# Fitting a minibinder to a SUKH-1 protein

The site on this SMI1/KNR4 family (SUKH-1) protein from *Selenomonas ruminantium* poses a mixed chemical problem. Aromatic rings and a methionine lie among acidic side chains and exposed backbone, so a binder must cover greasy surface without stranding polar groups. The structures and binding changes here are a model's predictions, not observations.

Target sequence: MNYMELLDVNNGISDDVITAVEKEMKIKFPKEYRDFMLKYNGCEGEIGQLSYISMWKIEELEELNKSYSVEEFTPNFVYFGSDGGDMAYAFDFSAGEVSYIEFPFMSIDESDKEVLGATLDEFFMTLYKRR

Starting binder, 74 residues: MFKELVRRAGKIEVDEEEEEAIEEAGEEIDEELVEAFADAALSGDDGLDAVLDEFSDEEIRALYRETKRALRAR

Here is the predicted structure of the unmutated complex.
């Protein structure tokens, strides 16, 4: 499925910028996310029937994760987007393999997560199919 | 629904000076207000949105943080 046709996308960003963000945040982004951001540095729009996604620009991630105090309350998560309302989209680093989750911005309990996919394509597909 | 609190909490740039200001603002926030927001978060009530108009962006970020600290302490 070509999800980029459904969404407003940004221009891609260089490999060097992505690597710099990884160093600053002390994480390793999943390969599919990195490949996506090389082509499109974030995106936003409606996906599926009633779902909305705002995938943030990569250079904004460190600041936004500080703004939402993510490390203090859910240190295994890194937020990368929003549903435009109460739900964040995040990477879950708690296991050896990174998963893509949905998590309430107001929650402090990692068990409140909903796993949306093990890959970025599964993540988009899950949002697309909702309802 | 904390849509407005969440939206405003994510709009401010954060550096070392801003982090200190947010912590200081959090120390001055009325504890009863923090507990009301924590109660509202657990019940899904969004009736407190009107209160947010009176707060600066730093105070909003502090309220978001202090509300989550209150939830964690329960």

The starting design meets the target mainly through its first and fifth helices. Each candidate edits the binder and is compared with the incumbent, the best design so far.

## Candidate 1

The edit is phenylalanine in place of Lys68, in helix 5. The lysine lies against target Phe73, Met106 and Ile108 and hydrogen-bonds to the backbone of target Phe105.

This is predicted to be severely damaging, and no reliable pose emerges. The pocket looks hydrophobic, but it probably needs both a flexible carbon chain and a donor at the tip, and a ring offers neither.

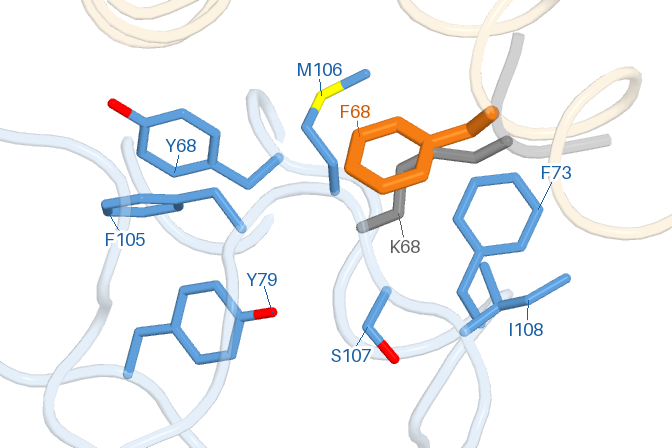
Phenylalanine (orange, new) in place of Lys68 (gray, old), near target Phe73, Phe105, Met106 and Ile108 (blue). Dashes in these pictures mark polar contacts in a single prediction; the text goes by what most predictions agree on, which may be fewer bonds.

## Candidate 2

Here we have arginine in place of loop residue Val14, lysine in place of Tyr64, asparagine in place of Arg65 and leucine in place of Lys68. On the target, Val14 grazes Glu63, Lys66 and Ser67; Tyr64 packs against Tyr68, Phe105 and Met106 and bonds to the Phe105 backbone; Arg65 touches Ser69 and Phe73; and Lys68 sits as before.

By the model, this candidate is far less likely to bind, and its placement is uncertain. Losing both side chains that bond to target Phe105 is a plausible cause.

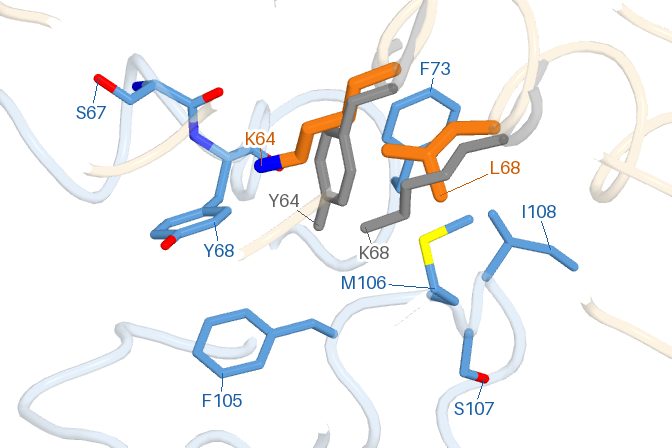
Leucine in place of Lys68 and lysine in place of Tyr64, laid onto the earlier pose near target Tyr68, Phe105 and Met106.

## Candidate 3

This one has methionine in place of Ala9, which touches target Tyr68 from helix 1, and tyrosine in place of the loosely engaged Val14.

The pair is expected to help and becomes the incumbent. Met9 keeps the alanine's contact, Tyr14 covers target Glu63, Lys66 and Ser67, and binder Glu16 gains a salt bridge to target Lys66. The ring's reach may outweigh the hydrogen bonds that helix 1 loses, though neither edit is isolated.

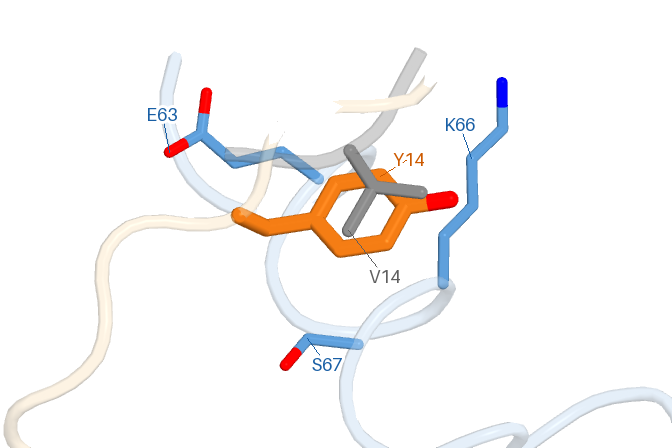
Tyrosine in place of Val14, beside target Glu63, Lys66 and Ser67.

## Candidate 4

The edits are arginine in place of Tyr14, lysine in place of Arg65, phenylalanine in place of Arg69 and glutamate in place of Arg72. Tyr14 covers the patch just described, Arg65 bonds to target Ser69, and the other arginines pair with target Glu72 and rest on target Phe73.

A much weaker binder is expected, with no trustworthy pose. Removing the salt bridges and pointing an acid toward target Glu72 probably contributes.

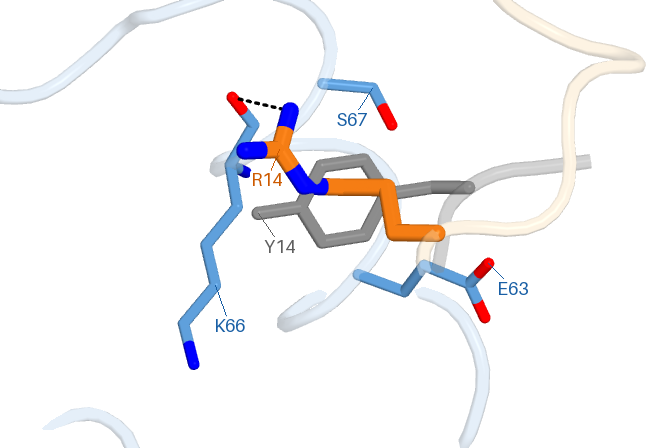
Arginine in place of Tyr14, near target Glu63, Lys66 and Ser67.

## Candidate 5

This candidate has isoleucine in place of Val6, alanine in place of Glu27, phenylalanine in place of Tyr64 and glutamate in place of Arg69. Val6 packs against target Phe105 and Met106, Glu27 makes no lasting contact, and Tyr64 and Arg69 bond to target Phe105 and Glu72, respectively.

The combination is expected to hurt. Ile6 reaches target Tyr68 and Asp86, but Phe64 loses Phe105, and Glu69 sits near the like charge of target Glu72. Those two changes are the likeliest costs, even though binder Arg65 picks up a salt bridge.

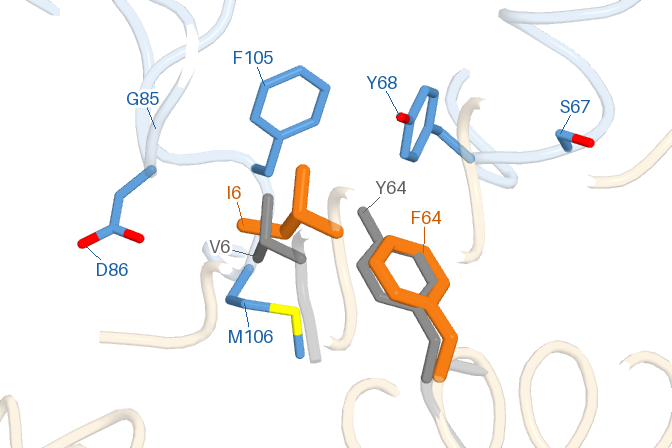
Phenylalanine in place of Tyr64 and isoleucine in place of Val6, near target Tyr68, Asp86, Phe105 and Met106.

## Candidate 6

The edit is lysine in place of Glu13, a loop residue with no persistent target contact in the incumbent.

The reversal is predicted to be tolerated, without gain, so the incumbent stays. Lys13 finds no partner either, and the salt bridge from binder Glu16 disappears at no evident cost.

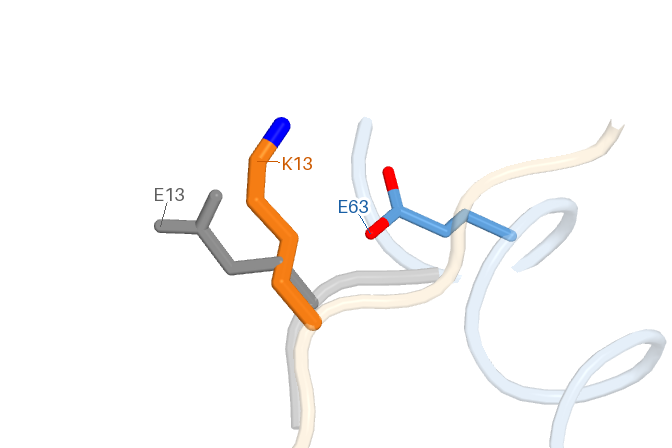
Lysine in place of Glu13, with target Glu63.

## Candidate 7

Next is isoleucine in place of Tyr14, the ring lying across target Glu63, Lys66 and Ser67.

This is expected to be a weaker binder. Ile14 touches only Glu63, although binder Met9 and Arg61 now meet target Ser67. A short, branched side chain apparently cannot span the patch.

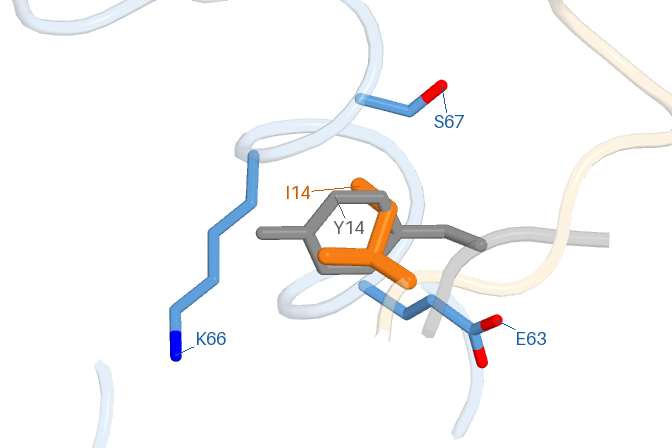
Isoleucine in place of Tyr14, beside target Glu63, Lys66 and Ser67.

## Candidate 8

Here are leucine in place of Phe2, phenylalanine in place of Tyr14, asparagine in place of Tyr64 and alanine in place of Arg65. On the target, the old residues touch Met106, the Glu63 patch, the Tyr68–Phe105–Met106 cluster and Ser69, respectively.

The set is predicted to be very damaging, and the model cannot settle on a pose. Stripping two rings from around target Met106 may be responsible, but the edits cannot be separated.

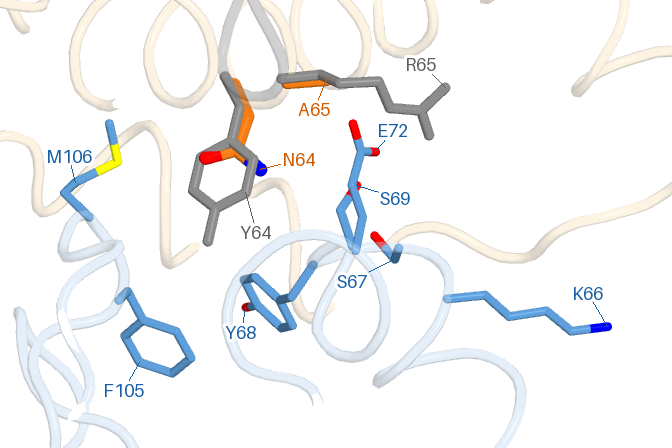
Asparagine in place of Tyr64 and alanine in place of Arg65, near target Tyr68, Ser69, Phe105 and Met106.

## Candidate 9

The edit is valine in place of Met9, which packs against target Tyr68.

Valine is predicted to be advantageous and is carried forward. It touches target Ser67 as well as Tyr68, while binder Lys3 and Val6 recover backbone hydrogen bonds to target Asp86 and Tyr68. Binder Tyr14 lets go of Ser67. The compact side chain probably lets helix 1 seat more closely.

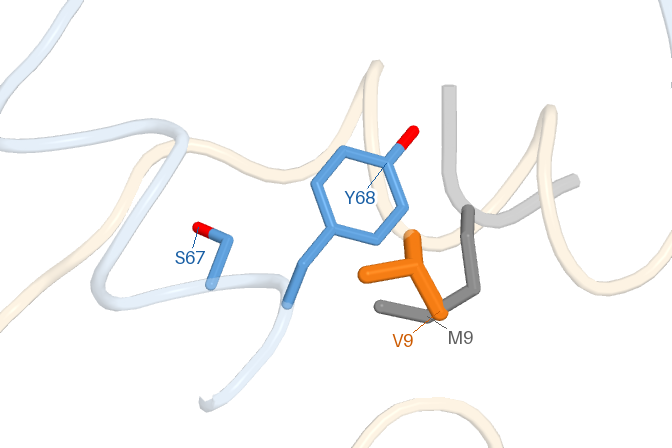
Valine in place of Met9, beside target Ser67 and Tyr68.

## Candidate 10

This one has glutamate in place of Gly10, lysine in place of Glu13, isoleucine in place of Val34 and glutamine in place of Arg65. Gly10 bonds through its backbone to target Tyr68, Arg65 now only brushes target Ser69, Glu72 and Phe73, and the others make no sustained contact.

By the model, it is more likely to bind, and all four edits enter the incumbent. Glu10 keeps the backbone bond while packing against and hydrogen-bonding to target Trp56, whose indole NH suits a carboxylate. Gln65 bonds to target Ser69, and binder Lys68 adds the backbone of target Ser107. Lys13 and Ile34 stay unengaged. The new polar contacts plausibly explain the gain, but no single edit can claim it.

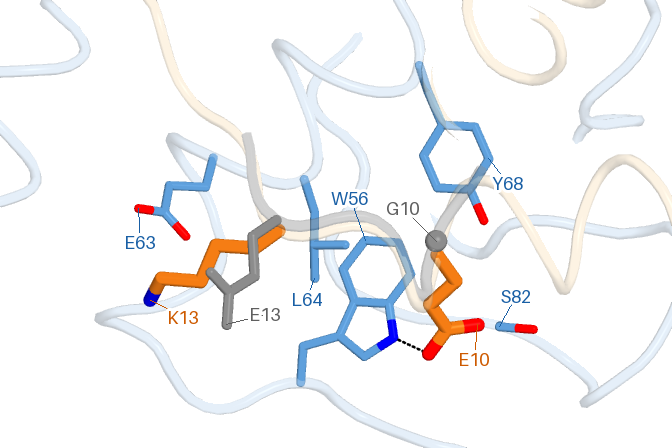
Glutamate in place of Gly10 and lysine in place of Glu13, near target Trp56, Glu63 and Tyr68.

## Candidate 11

The edits are isoleucine in place of Val6, which nestles among target Tyr68, Phe105 and Met106, and methionine in place of Phe55, a loop residue without steady target contact.

The model expects little difference, and the incumbent stands. Ile6 adds target Asp86, but binder Tyr64 loses its packing against target Phe105, perhaps an even trade.

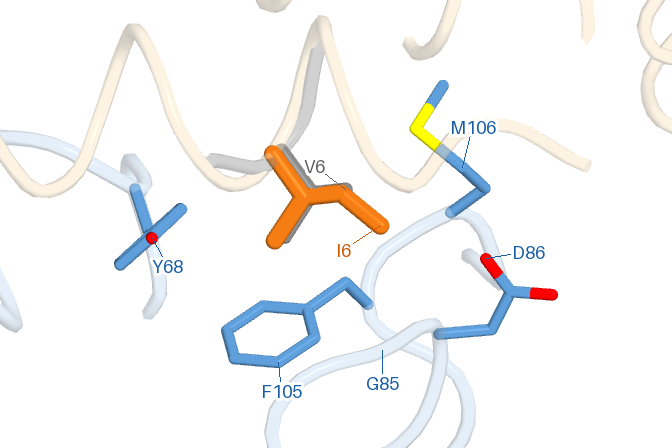
Isoleucine in place of Val6, among target Tyr68, Asp86, Phe105 and Met106.

## Candidate 12

The edit is methionine in place of Tyr14, which now rests on target Glu63 and Lys66.

This is expected to hurt badly. Met14 makes only a backbone hydrogen bond to Glu63. As with isoleucine, hydrophobicity alone seems a poor substitute for a broad ring.

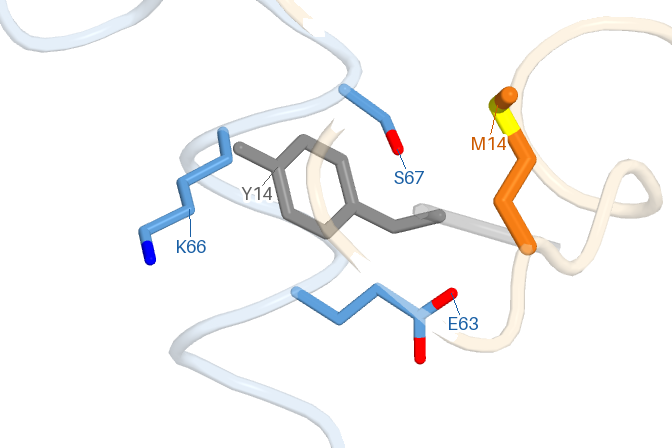
Methionine in place of Tyr14, beside target Glu63, Lys66 and Ser67.

## Candidate 13

Methionine in place of Tyr14 returns, alongside phenylalanine in place of Tyr64, whose hydroxyl can donate to the backbone of target Phe105.

A far weaker binder is again expected. Met14 behaves as before, and Phe64 keeps target Tyr68 and Met106 but loses Phe105. Since methionine alone is predicted to be so costly, the hydroxyl's worth remains unclear.

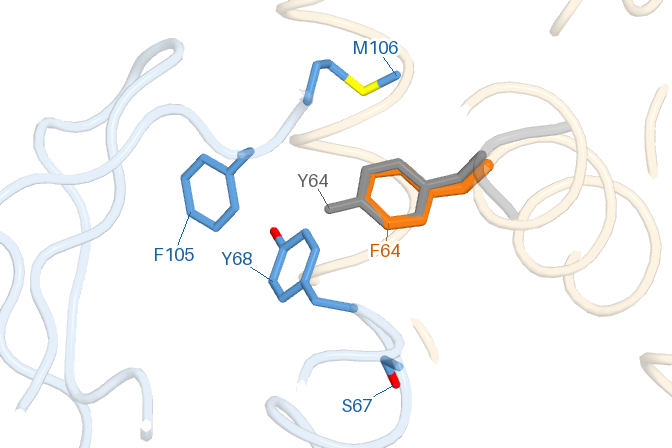
Phenylalanine in place of Tyr64, near target Tyr68, Phe105 and Met106.

## Candidate 14

This candidate has arginine in place of Tyr14, on target Glu63 and Lys66, and glycine in place of Arg72, which grips the side chain and backbone of target Glu72 and lies on target Phe73.

The pair is predicted to be highly damaging. Arg14 does cover target Glu63, Lys66 and Ser67, but Gly72 merely skims target Ile108, and packing loosens elsewhere. Glycine removes a salt bridge and may destabilize helix 5, though Arg14 could share the blame.

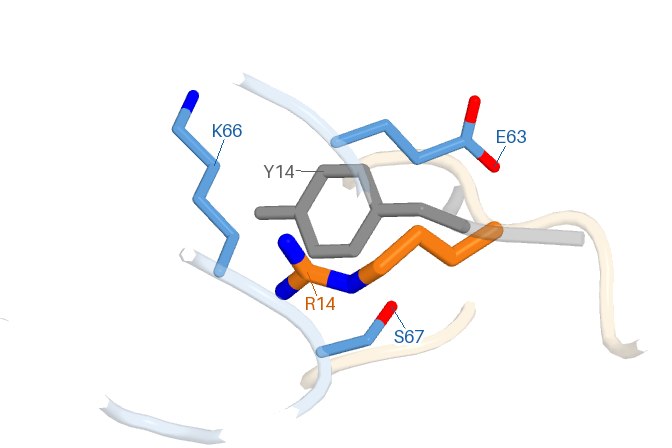
Arginine in place of Tyr14, against target Glu63, Lys66 and Ser67.

## Candidate 15

The edits are asparagine in place of the unengaged Lys13 and glutamine in place of Tyr64, which sits in the target's Tyr68–Phe105–Met106 cluster.

Binding is much less likely, by the model. Asn13 stays free. Gln64 still touches target Tyr68 and Met106 but trades Phe105 for the backbone of target Ser67, which binder Arg61 releases. Position 13 has tolerated change before, so the lost tyrosine is the stronger suspect.

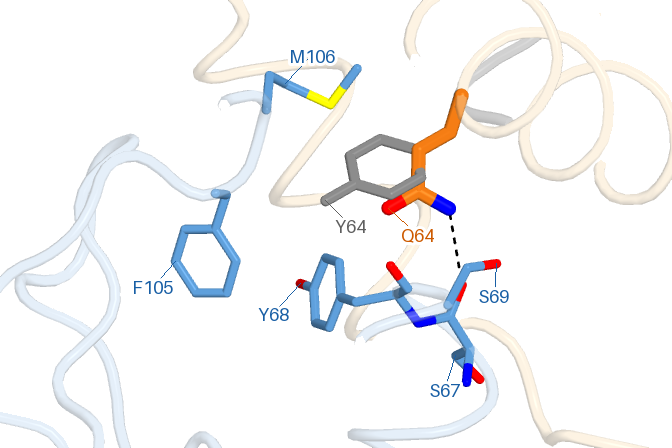
Glutamine in place of Tyr64, near target Ser67, Tyr68, Phe105 and Met106.

## Candidate 16

Here are tyrosine in place of Lys3, valine in place of Ile12, glycine in place of Ala41 and glutamine in place of Arg69. Lys3 engages target Gly85 and Asp86, Ile12 and Ala41 graze target Ser67 and Met106, respectively, and Arg69 pairs with target Glu72.

Together they are expected to hurt considerably. Tyr3 hardly reaches Asp86, Val12 stays marginal, Gly41 loses contact, and Gln69 keeps only its packing on target Phe73. Removing positive charge near two target acids is a reasonable explanation, and glycine may also weaken helix 3.

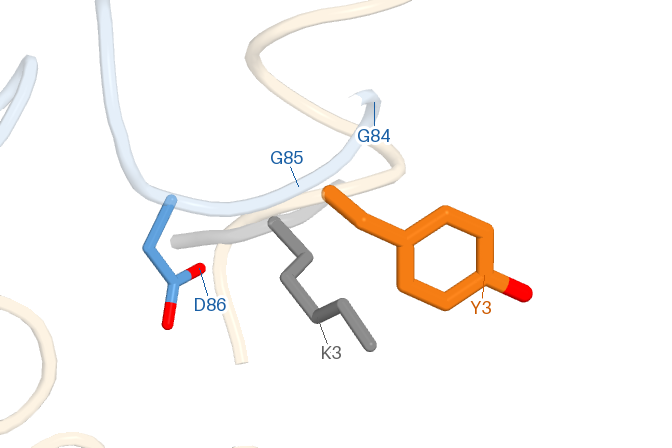
Tyrosine in place of Lys3, near target Gly84, Gly85 and Asp86.

## Candidate 17

This one has tyrosine in place of Val6, phenylalanine in place of both Tyr64 and Lys68, and isoleucine in place of Leu71. The first three surround target Met106, with Tyr64 and Lys68 bonding to the nearby backbone, while Leu71 only skirts target Met106 and Ile108.

The model expects a much weaker binder and finds no convincing pose. Phe68 alone had that result earlier, and Tyr6 may add crowding.

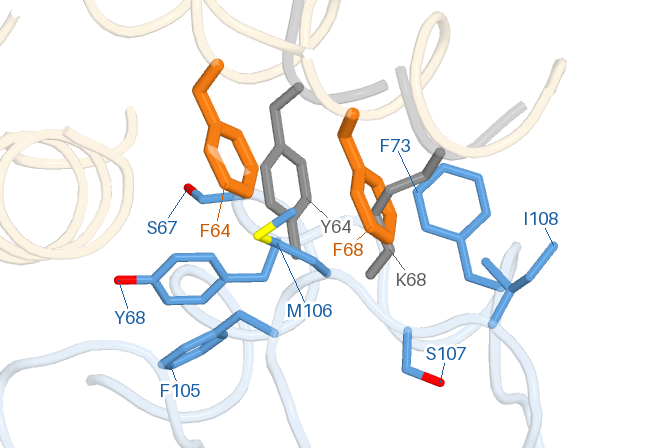
Phenylalanine in place of Lys68 and of Tyr64, near target Tyr68, Phe73, Phe105 and Met106.

## What this target wants

Candidate 10 is the best design overall. It carries Val9, Glu10, Lys13, Tyr14, Ile34 and Gln65, has a confidently modelled interface, and is expected to be a far stronger binder than the start.

Final sequence: MFKELVRRVEKIKYDEEEEEAIEEAGEEIDEELIEAFADAALSGDDGLDAVLDEFSDEEIRALYQETKRALRAR

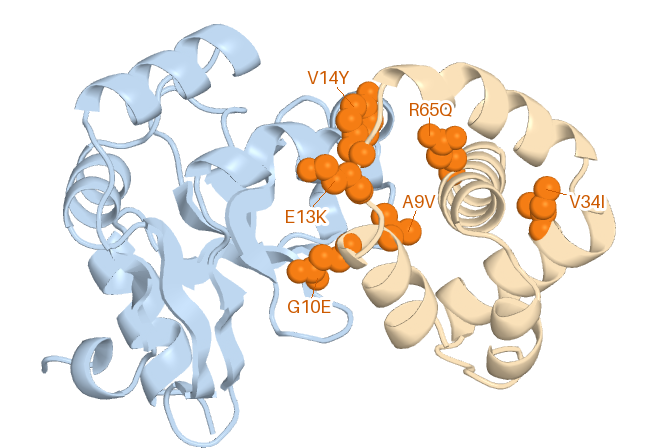
The final complex, with the target pale blue, the binder pale orange and side chains that differ from the start as orange spheres.

The predictions favor hydrophobic cover around target Tyr68, Phe105 and Met106, supplied by binder Phe2, Leu5, valine or isoleucine at 6, and a compact valine at 9. They favor tyrosine at 14 for target Glu63 and Lys66. They also favor Tyr64 and Lys68, which combine packing with hydrogen bonds to the target's backbone, although only the lysine is tested alone.

At the rim, the preferred design keeps Lys3 by target Asp86 and Arg69 and Arg72 by target Glu72, and adds Glu10 for target Trp56 and Gln65 for target Ser69. The evidence for these comes from combined edits.

The predictions argue against a ring at 68, aliphatic replacements for Tyr14 and, less directly, acids facing target Glu72 or the loss of Tyr64. Added hydrophobicity seems a poor bargain here when it costs a hydrogen bond to the target's exposed backbone.